Q: What is the target, and where does the binder sit on it?

A: It is a YCII-related domain-containing protein, possibly a single domain of it. The binder, a nanobody, is modelled against a helix, a neighbouring strand and nearby loops.

Q: Here is the target sequence: MAYFVVTFGRGPRWSPDCPRRARDGWDEHAAFMDGLVRRGVVLLGGPLGDDVDEGPALVLVAADDAQAAASAFRGDPWHGTVLVTERVTRWTLWLGEPPAPA

And the starting nanobody: QVQLVESGGALVQPGGSLRLSCAASGFDLDLFQTRWYRQAPGKEREWVAGMRGGSDSTSYEDSVKGRFTISRDDARNTVYLQMNSLKPEDTAVYYCNVLIDDDYWGQGTQVTVSS

Modelled complex:
Amino acid sequence: MAYFVVTFGRGPRWSPDCPRRARDGWDEHAAFMDGLVRRGVVLLGGPLGDDVDEGPALVLVAADDAQAAASAFRGDPWHGTVLVTERVTRWTLWLGEPPAPA
Amino acid sequence: QVQLVESGGALVQPGGSLRLSCAASGFDLDLFQTRWYRQAPGKEREWVAGMRGGSDSTSYEDSVKGRFTISRDDARNTVYLQMNSLKPEDTAVYYCNVLIDDDYWGQGTQVTVSS
């Protein structure tokens, strides 16, 4: 078990100038992500930068490897449509404590 | 272990077609951003085409739009570059690339477009 930072960028169905939570399929996406949080797969997540509606998103994942971390999102209605995986980076925590699973 | 192996490079005449292949191992291609780059003699490596992670969404450098097509066969874990209407300026070593935590590269395959 290790920690991975997964960064998401805009997918082909990304609508410009739309509040993030108003995009098509938000409720289904949020329910999927909440399920990952309840299972302890996702520990933290949210948009990066000052523009929360247009910026990239970052999610902290507990997984065995980068393949597993990326695979966790296959069932998300936003995966490959509204969001795409940009980068999956192993994060070795030397400082602080990881968030406890929900 | 992440590995990428390109093949299909050849000598072709202007106006010809060629299909490059990149066989991947150690990861599933559909999960990560995959790309083709090329490097002509004496020039820097340049991006040619890409596919987004988790998506069939594709993008192309302007000079190859309408001539080149990137595609993926998930069952074979292989990404392709179909190159049509080839020009002498397309002469280069073509590299397959995947972005995970960092860029991973194949060894390249030579494409030469000459009369």

How are designs judged?

A: Every structure and outcome comes from computational prediction, with nothing measured in a lab. Each design is made from, and compared with, the best so far, called the reference. Numbering is sequential along each chain, without an antibody scheme.

Q: The binder's Asp28 touches target Gln67 and forms a salt bridge with Arg74. Its Leu99 rests on target Arg87, and its Asp101 meets target Arg87, Val88 and Thr89. How does D28L/L99P/D101T affect the favourability of binding?

A: It is predicted to go up, and this design becomes the reference. Leu28 loses the salt bridge but stays against target Gln67. Pro99 takes over binder Ile100's backbone hydrogen bond to target Val88, and Thr101 adds a bond to target Arg90's backbone, although CDR2 loses bonds to target Gly80 and Thr85. Better pairing of CDR3 with the strand may explain the gain, but no mutation is isolated.

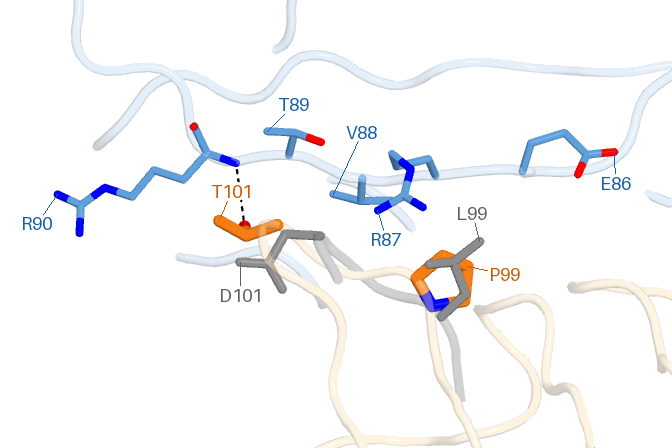
D101T and L99P beside target Glu86 to Arg90, with old side chains gray, new ones orange and target residues blue. In every panel, a dashed line is a polar contact in that particular model; some don't hold up in repeat predictions, and the text doesn't count them.

Q: Leu28 lies against target Gln67, while Gly54 grazes target His79 and Gly80. What's the verdict on L28V/G54S?

A: Unfavourable, with weaker predicted binding. Val28 keeps the Gln67 contacts and Ser54 hydrogen-bonds to target His79, but binder Thr101 loses its packing against target Thr89. The contacts don't clearly explain the decline.

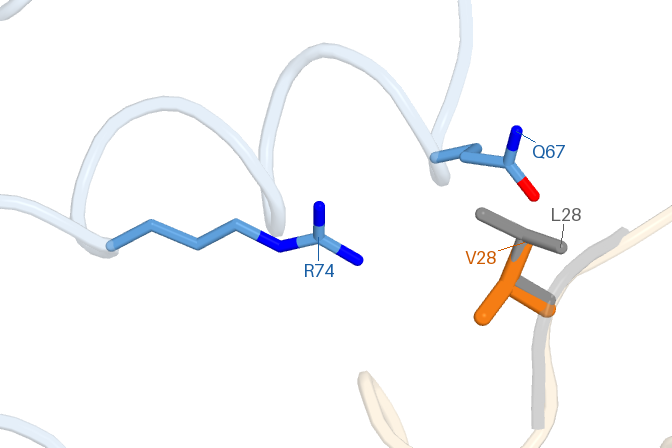
L28V beside target Gln67 and Arg74.

Q: L28S/G54Y replaces the same leucine and glycine. Is binding impaired?

A: Yes, the prediction is that it is. Ser28 trades packing on target Gln67 for another hydrogen bond. Tyr54 lies against target Phe73, Arg74 and His79 and bonds to the target backbone. Those additions may not repay the loss of leucine's packing or glycine's flexibility.

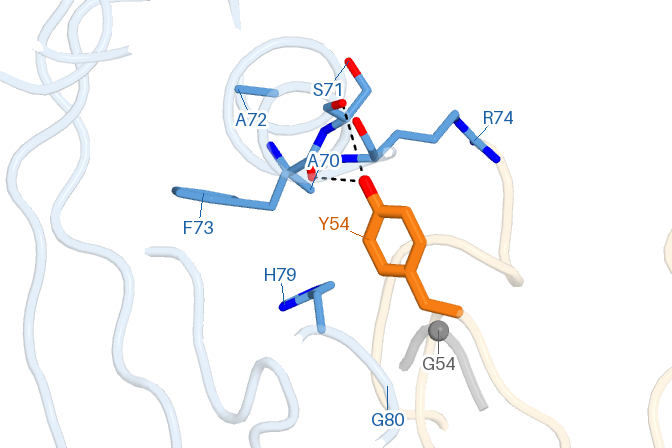
G54Y with target Ala70 to Arg74, His79 and Gly80.

Q: Gly54 sits near target His79, and Asp103 forms a salt bridge with target Arg87. Any binding benefit from G54E/D103H?

A: None. It's a large predicted liability, and the binder cannot be placed reliably, so there are no new contacts to read. Losing the charge pair or crowding the glycine's position could be responsible.

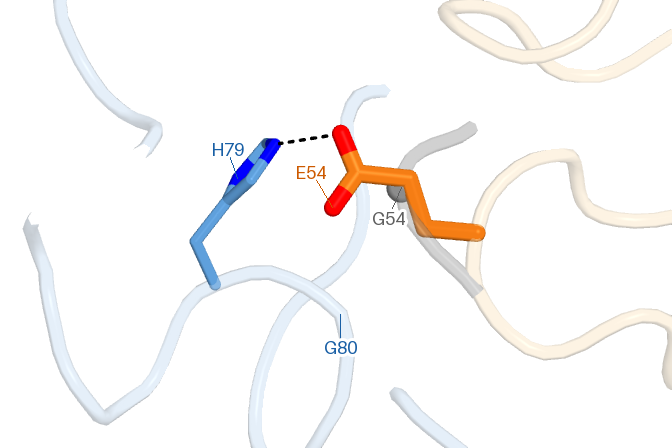
G54E near target His79 and Gly80.

Q: Phe27 brushes target Gln67, Gly53 skims target Gly80, Val84 and Thr85, and Pro99 meets target Arg87 and Val88. Does F27M/G53D/P99N weaken or strengthen the grip?

A: It greatly weakens the modelled grip, leaving no trustworthy arrangement. Asparagine lacks the ring with which proline may hold CDR3 in shape, and aspartate may fit poorly where glycine sat.

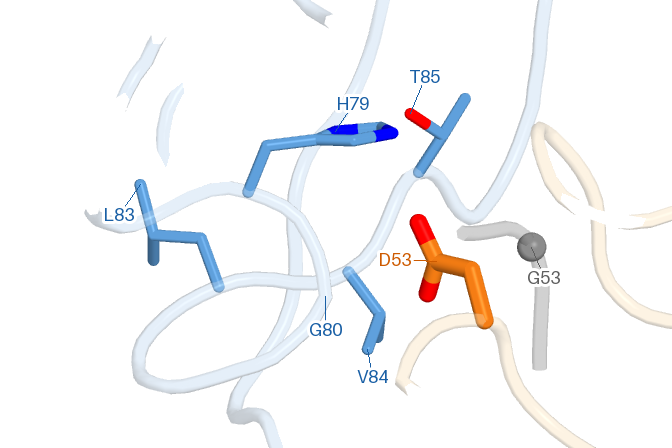
G53D among target His79, Gly80 and Leu83 to Thr85.

Q: Asp30 pairs with target Arg74, and Asp103 with target Arg87. Say whether D30Q/D103P raises binding.

A: It doesn't; predicted binding drops sharply, and the binder's position is uncertain. Both replacements remove a negative charge facing an arginine, which suggests that at least one of these salt bridges matters.

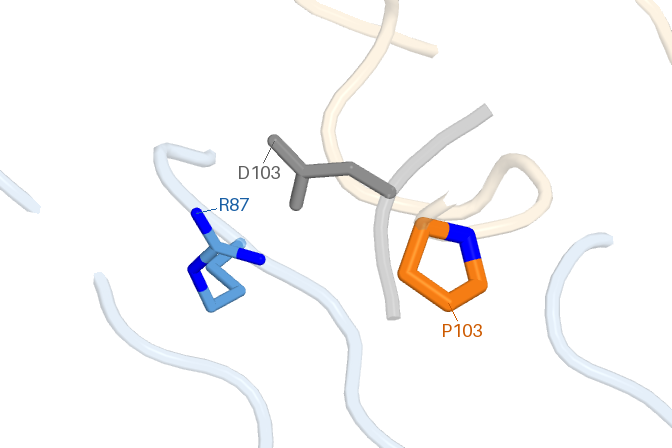
D103P near target Arg87, with the variant laid onto the reference's pose.

Q: Gln33 hydrogen-bonds to target Glu86, and Pro99 to target Val88's backbone. What does Q33I/P99L do to the favourability of binding?

A: It goes far down in the prediction, with no dependable complex. Isoleucine cannot make glutamine's side-chain hydrogen bonds, and leucine removes proline's restraint on the backbone. Either could contribute.

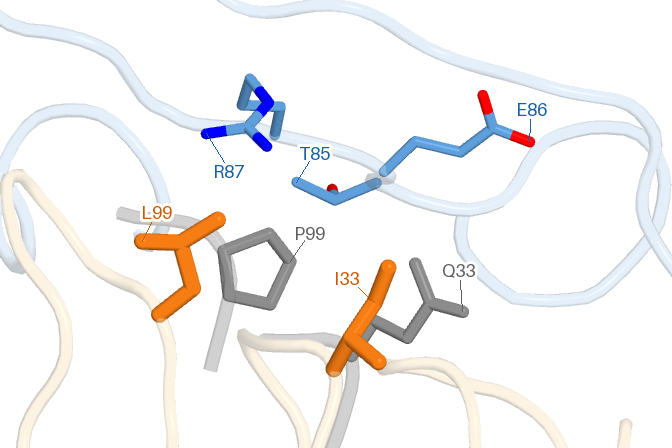
Q33I and P99L beside target Thr85, Glu86 and Arg87.

Q: Asp30 has its salt bridge to target Arg74, and Ser55 nestles against target Gly80. What's the verdict on D30N/S55Y?

A: Very unfavourable, with much weaker computed binding and no clear placement. Asparagine keeps aspartate's size without its charge, while tyrosine may be too bulky beside the target loop.

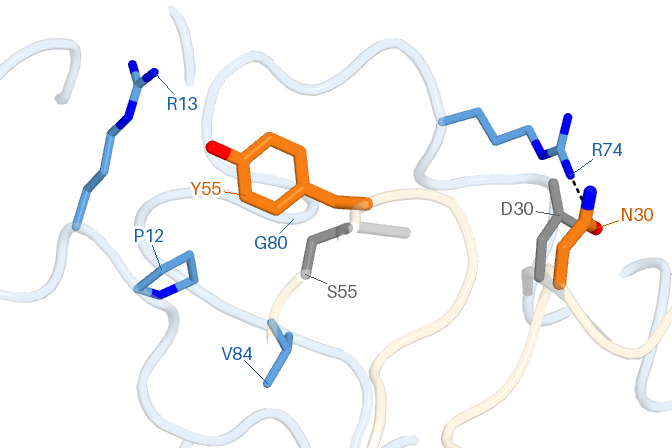
S55Y and D30N with target Pro12, Arg13, Arg74, Gly80 and Val84.

Q: Arg52 bonds to target Arg10's backbone, touches Val84 and pairs with Glu86. Pro99 lies along the target strand, and Ile100 lightly touches target Ala66, Arg87 and Val88. Is binding impaired by R52A/P99L/I100Y?

A: Yes, it is expected to be severely impaired. No reliable structure emerges, so the cause stays open: alanine offers little surface, the proline is gone again, and tyrosine may crowd the strand.

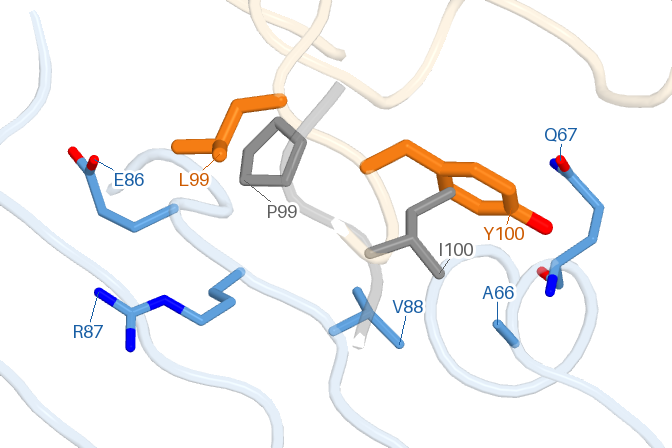
I100Y and P99L near target Ala66, Gln67 and Glu86 to Val88.

Q: Phe27 only brushes target Gln67, whereas Arg52 reaches target Arg10, Val84 and Glu86. Any binding benefit from F27I/R52P?

A: Yes, a large predicted benefit, and this design becomes the reference. Ile27 still hardly meets the target. Pro52 keeps the contact with target Val84 while giving up arginine's hydrogen bond and salt bridge, so the contacts don't explain the gain. Proline may stiffen CDR2 in a useful shape, or isoleucine may settle CDR1, but their shares cannot be separated.

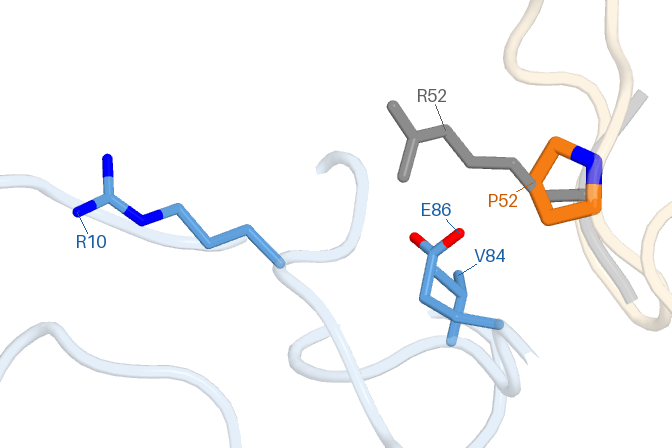
R52P with target Arg10, Val84 and Glu86.

Q: Ile27 is near target Gln67, Leu28 bonds to that residue through its backbone, and Ser55 touches target Gly80. Does I27D/L28F/S55R loosen or tighten the grip?

A: It loosens the predicted grip greatly, and no convincing complex forms. A charge at hydrophobic position 27 could disturb CDR1, and the larger side chains at 28 and 55 may not fit.

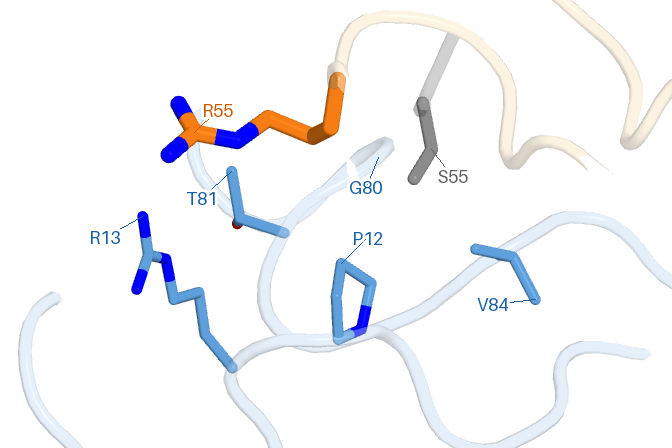
S55R among target Pro12, Arg13, Gly80, Thr81 and Val84.

Q: Asp30 pairs with target Arg74, and Leu31 covers Gln67, Ala70, Ser71 and Arg74 on the target helix. Say whether D30S/L31E raises binding.

A: It doesn't; it lowers computed binding greatly. Glu31 takes over the salt bridge to target Arg74, which Ser30 scarcely reaches, but loses leucine's other helix contacts. Binder Gln33 also loses its bond to target Glu86. A relocated charge pair apparently cannot replace broad nonpolar packing.

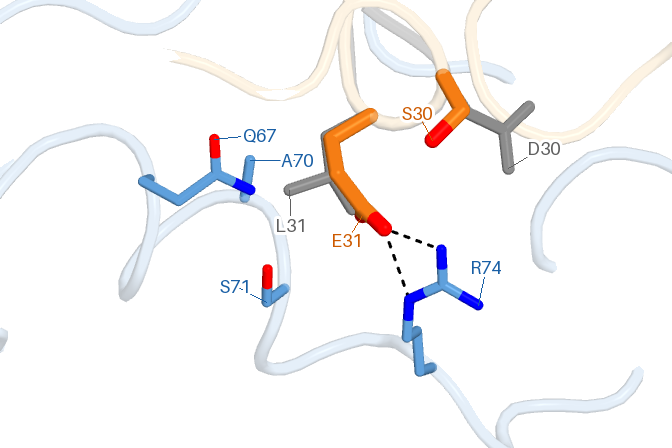
L31E and D30S against target Gln67, Ala70, Ser71 and Arg74.

Q: Ile27 grazes target Gln67, and Thr101 hydrogen-bonds with target Arg87, Val88 and Arg90. How is the favourability of binding affected by I27M/T101I?

A: It is predicted to fall steeply, with the binding geometry unresolved. Isoleucine branches like threonine but lacks the hydroxyl that can bond to target Arg90's backbone. That is a plausible cost, though methionine may contribute too.

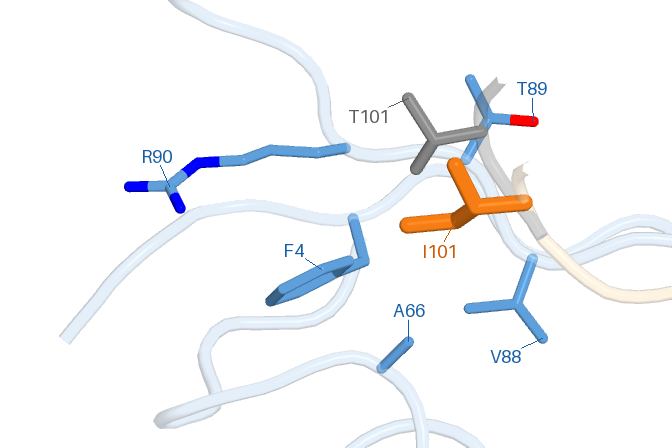
T101I with target Phe4, Ala66 and Val88 to Arg90.

Q: Pro52 rests on target Val84, and Ile100 skims target Ala66, Arg87 and Val88. What's the verdict on P52L/I100V?

A: Strongly unfavourable in the prediction. Both new residues keep the old contacts, while binder Gln33 shifts its bond from target Glu86's side chain to its backbone. So small a change hardly explains the drop, hinting that loop shape matters here.

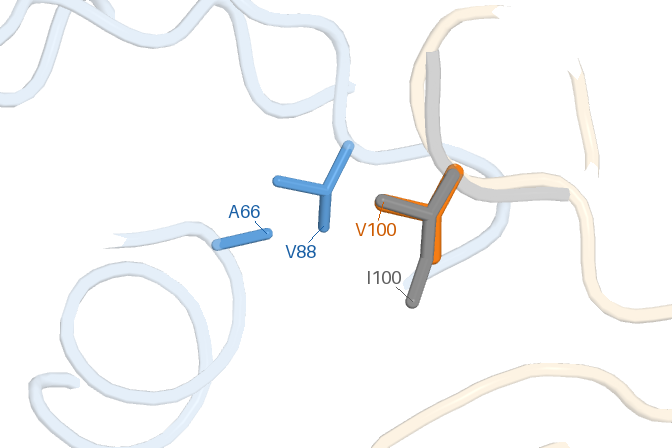
I100V near target Ala66 and Val88.

Q: Ser55 touches target Gly80, and Ile100 has those same light contacts. Is binding impaired by S55D/I100S?

A: Yes, modelled binding is badly impaired, and the binder has no settled position. Aspartate may be costly to shield from water against the target loop, or isoleucine may support CDR3 in a way serine cannot.

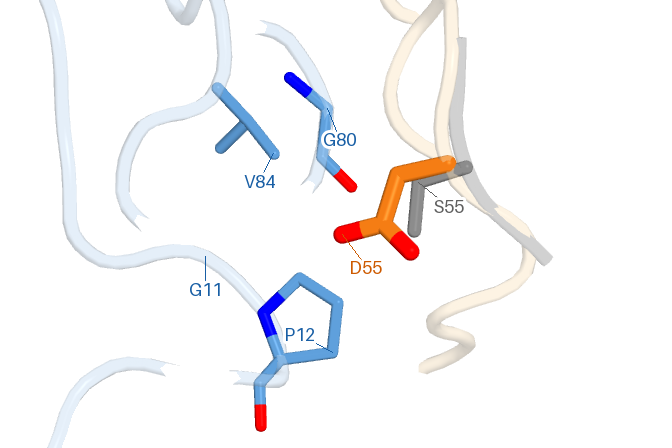
S55D near target Gly11, Pro12, Gly80 and Val84, with the variant laid onto the reference's pose.

Q: Gln33 bonds to target Glu86, Ser57 touches target Pro12, and Thr101 bonds along the target strand. Any binding benefit from Q33P/S57E/T101D?

A: None. It's a predicted liability. Pro33 lies against target Thr85 and Glu86 without the hydrogen bond, while Glu57 and Asp101 keep their predecessors' contacts. The missing bond is a possible cause, as is the added negative charge.

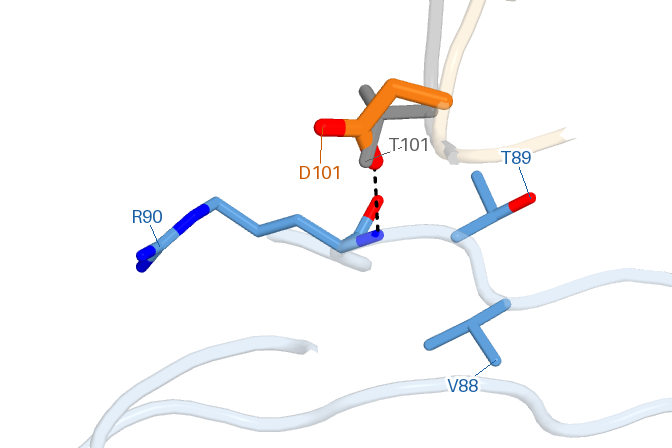
T101D beside target Val88, Thr89 and Arg90.

Q: Ile100 sits loosely by target Ala66 and Val88, and Thr101 bonds to target Arg87, Val88 and Arg90. Does I100L/T101Y weaken or strengthen the grip?

A: It weakens the expected grip greatly, leaving no credible placement. Tyrosine's hydroxyl sits much farther from the backbone than threonine's, so it probably cannot serve the same role. Leucine may also alter the loop's packing.

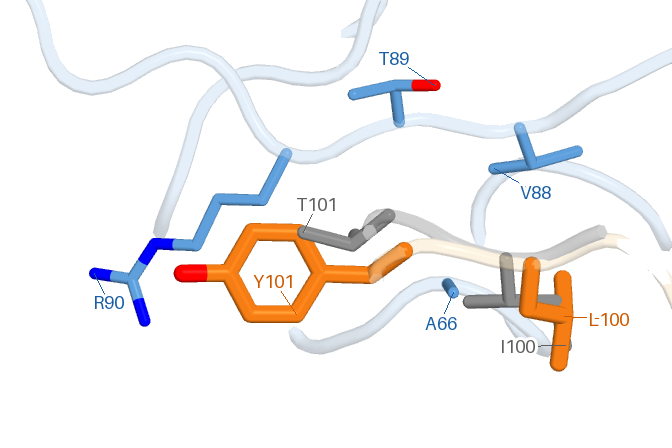
T101Y and I100L with target Ala66 and Val88 to Arg90.

Q: Pro99 and Thr101 both make backbone hydrogen bonds with target Val88. Say whether P99D/T101D raises binding.

A: It doesn't; predicted binding is far lower. Asp99 gains a salt bridge with target Arg87 but loses the Val88 bond. Asp101 lacks threonine's backbone bond to target Arg87, and binder Gln33 lets go of target Glu86. Although binder Gly53 gains a bond to target Thr85, the disturbed strand pairing seems to outweigh the additions.

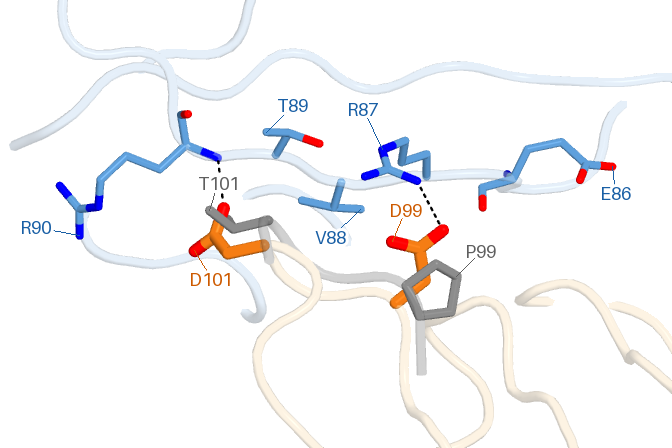
T101D and P99D along target Glu86 to Arg90.

Q: Which design is best overall?

A: The one combining D28L/L99P/D101T with F27I/R52P. Its predicted binding is far better than the starting nanobody's, though confidence in the interface is only moderate. Its sequence is: QVQLVESGGALVQPGGSLRLSCAASGILLDLFQTRWYRQAPGKEREWVAGMPGGSDSTSYEDSVKGRFTISRDDARNTVYLQMNSLKPEDTAVYYCNVPITDDYWGQGTQVTVSS

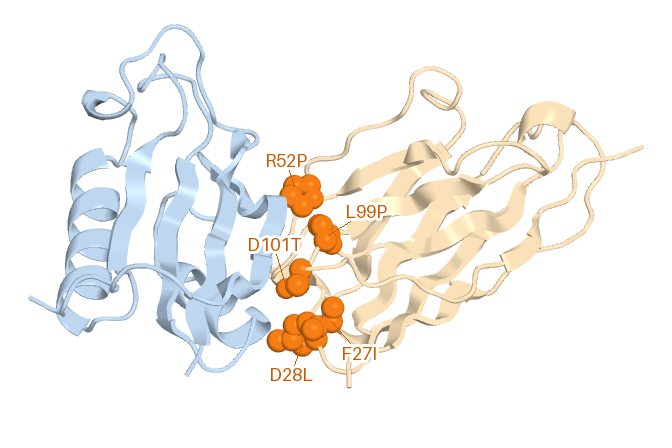
The whole final complex, with the target pale blue, the binder pale orange and side chains that differ from the start as orange spheres.

Q: What does this target want from a binder?

A: On the helix, the predictions favour hydrophobic packing from binder Leu31 and Phe32, with acidic Asp30 facing target Arg74. Along the strand, they favour Pro99 and a small, hydroxyl-bearing Thr101, both pairing through their backbones with target Val88. These are flanked by Gln33 donating a hydrogen bond to target Glu86 and Asp103 pairing with target Arg87.

In CDR2, they favour Pro52 against target Val84, followed by small residues at 53 to 55. Aliphatic side chains at binder positions 27, 28 and 100 make little contact and may support the loops.

They disfavour bulk or charge at 53 to 55, large residues at 101, removing the acids at 30 and 103, and trading packing or backbone bonds for a new salt bridge. Because every design changes several residues together, each single-position preference remains an inference.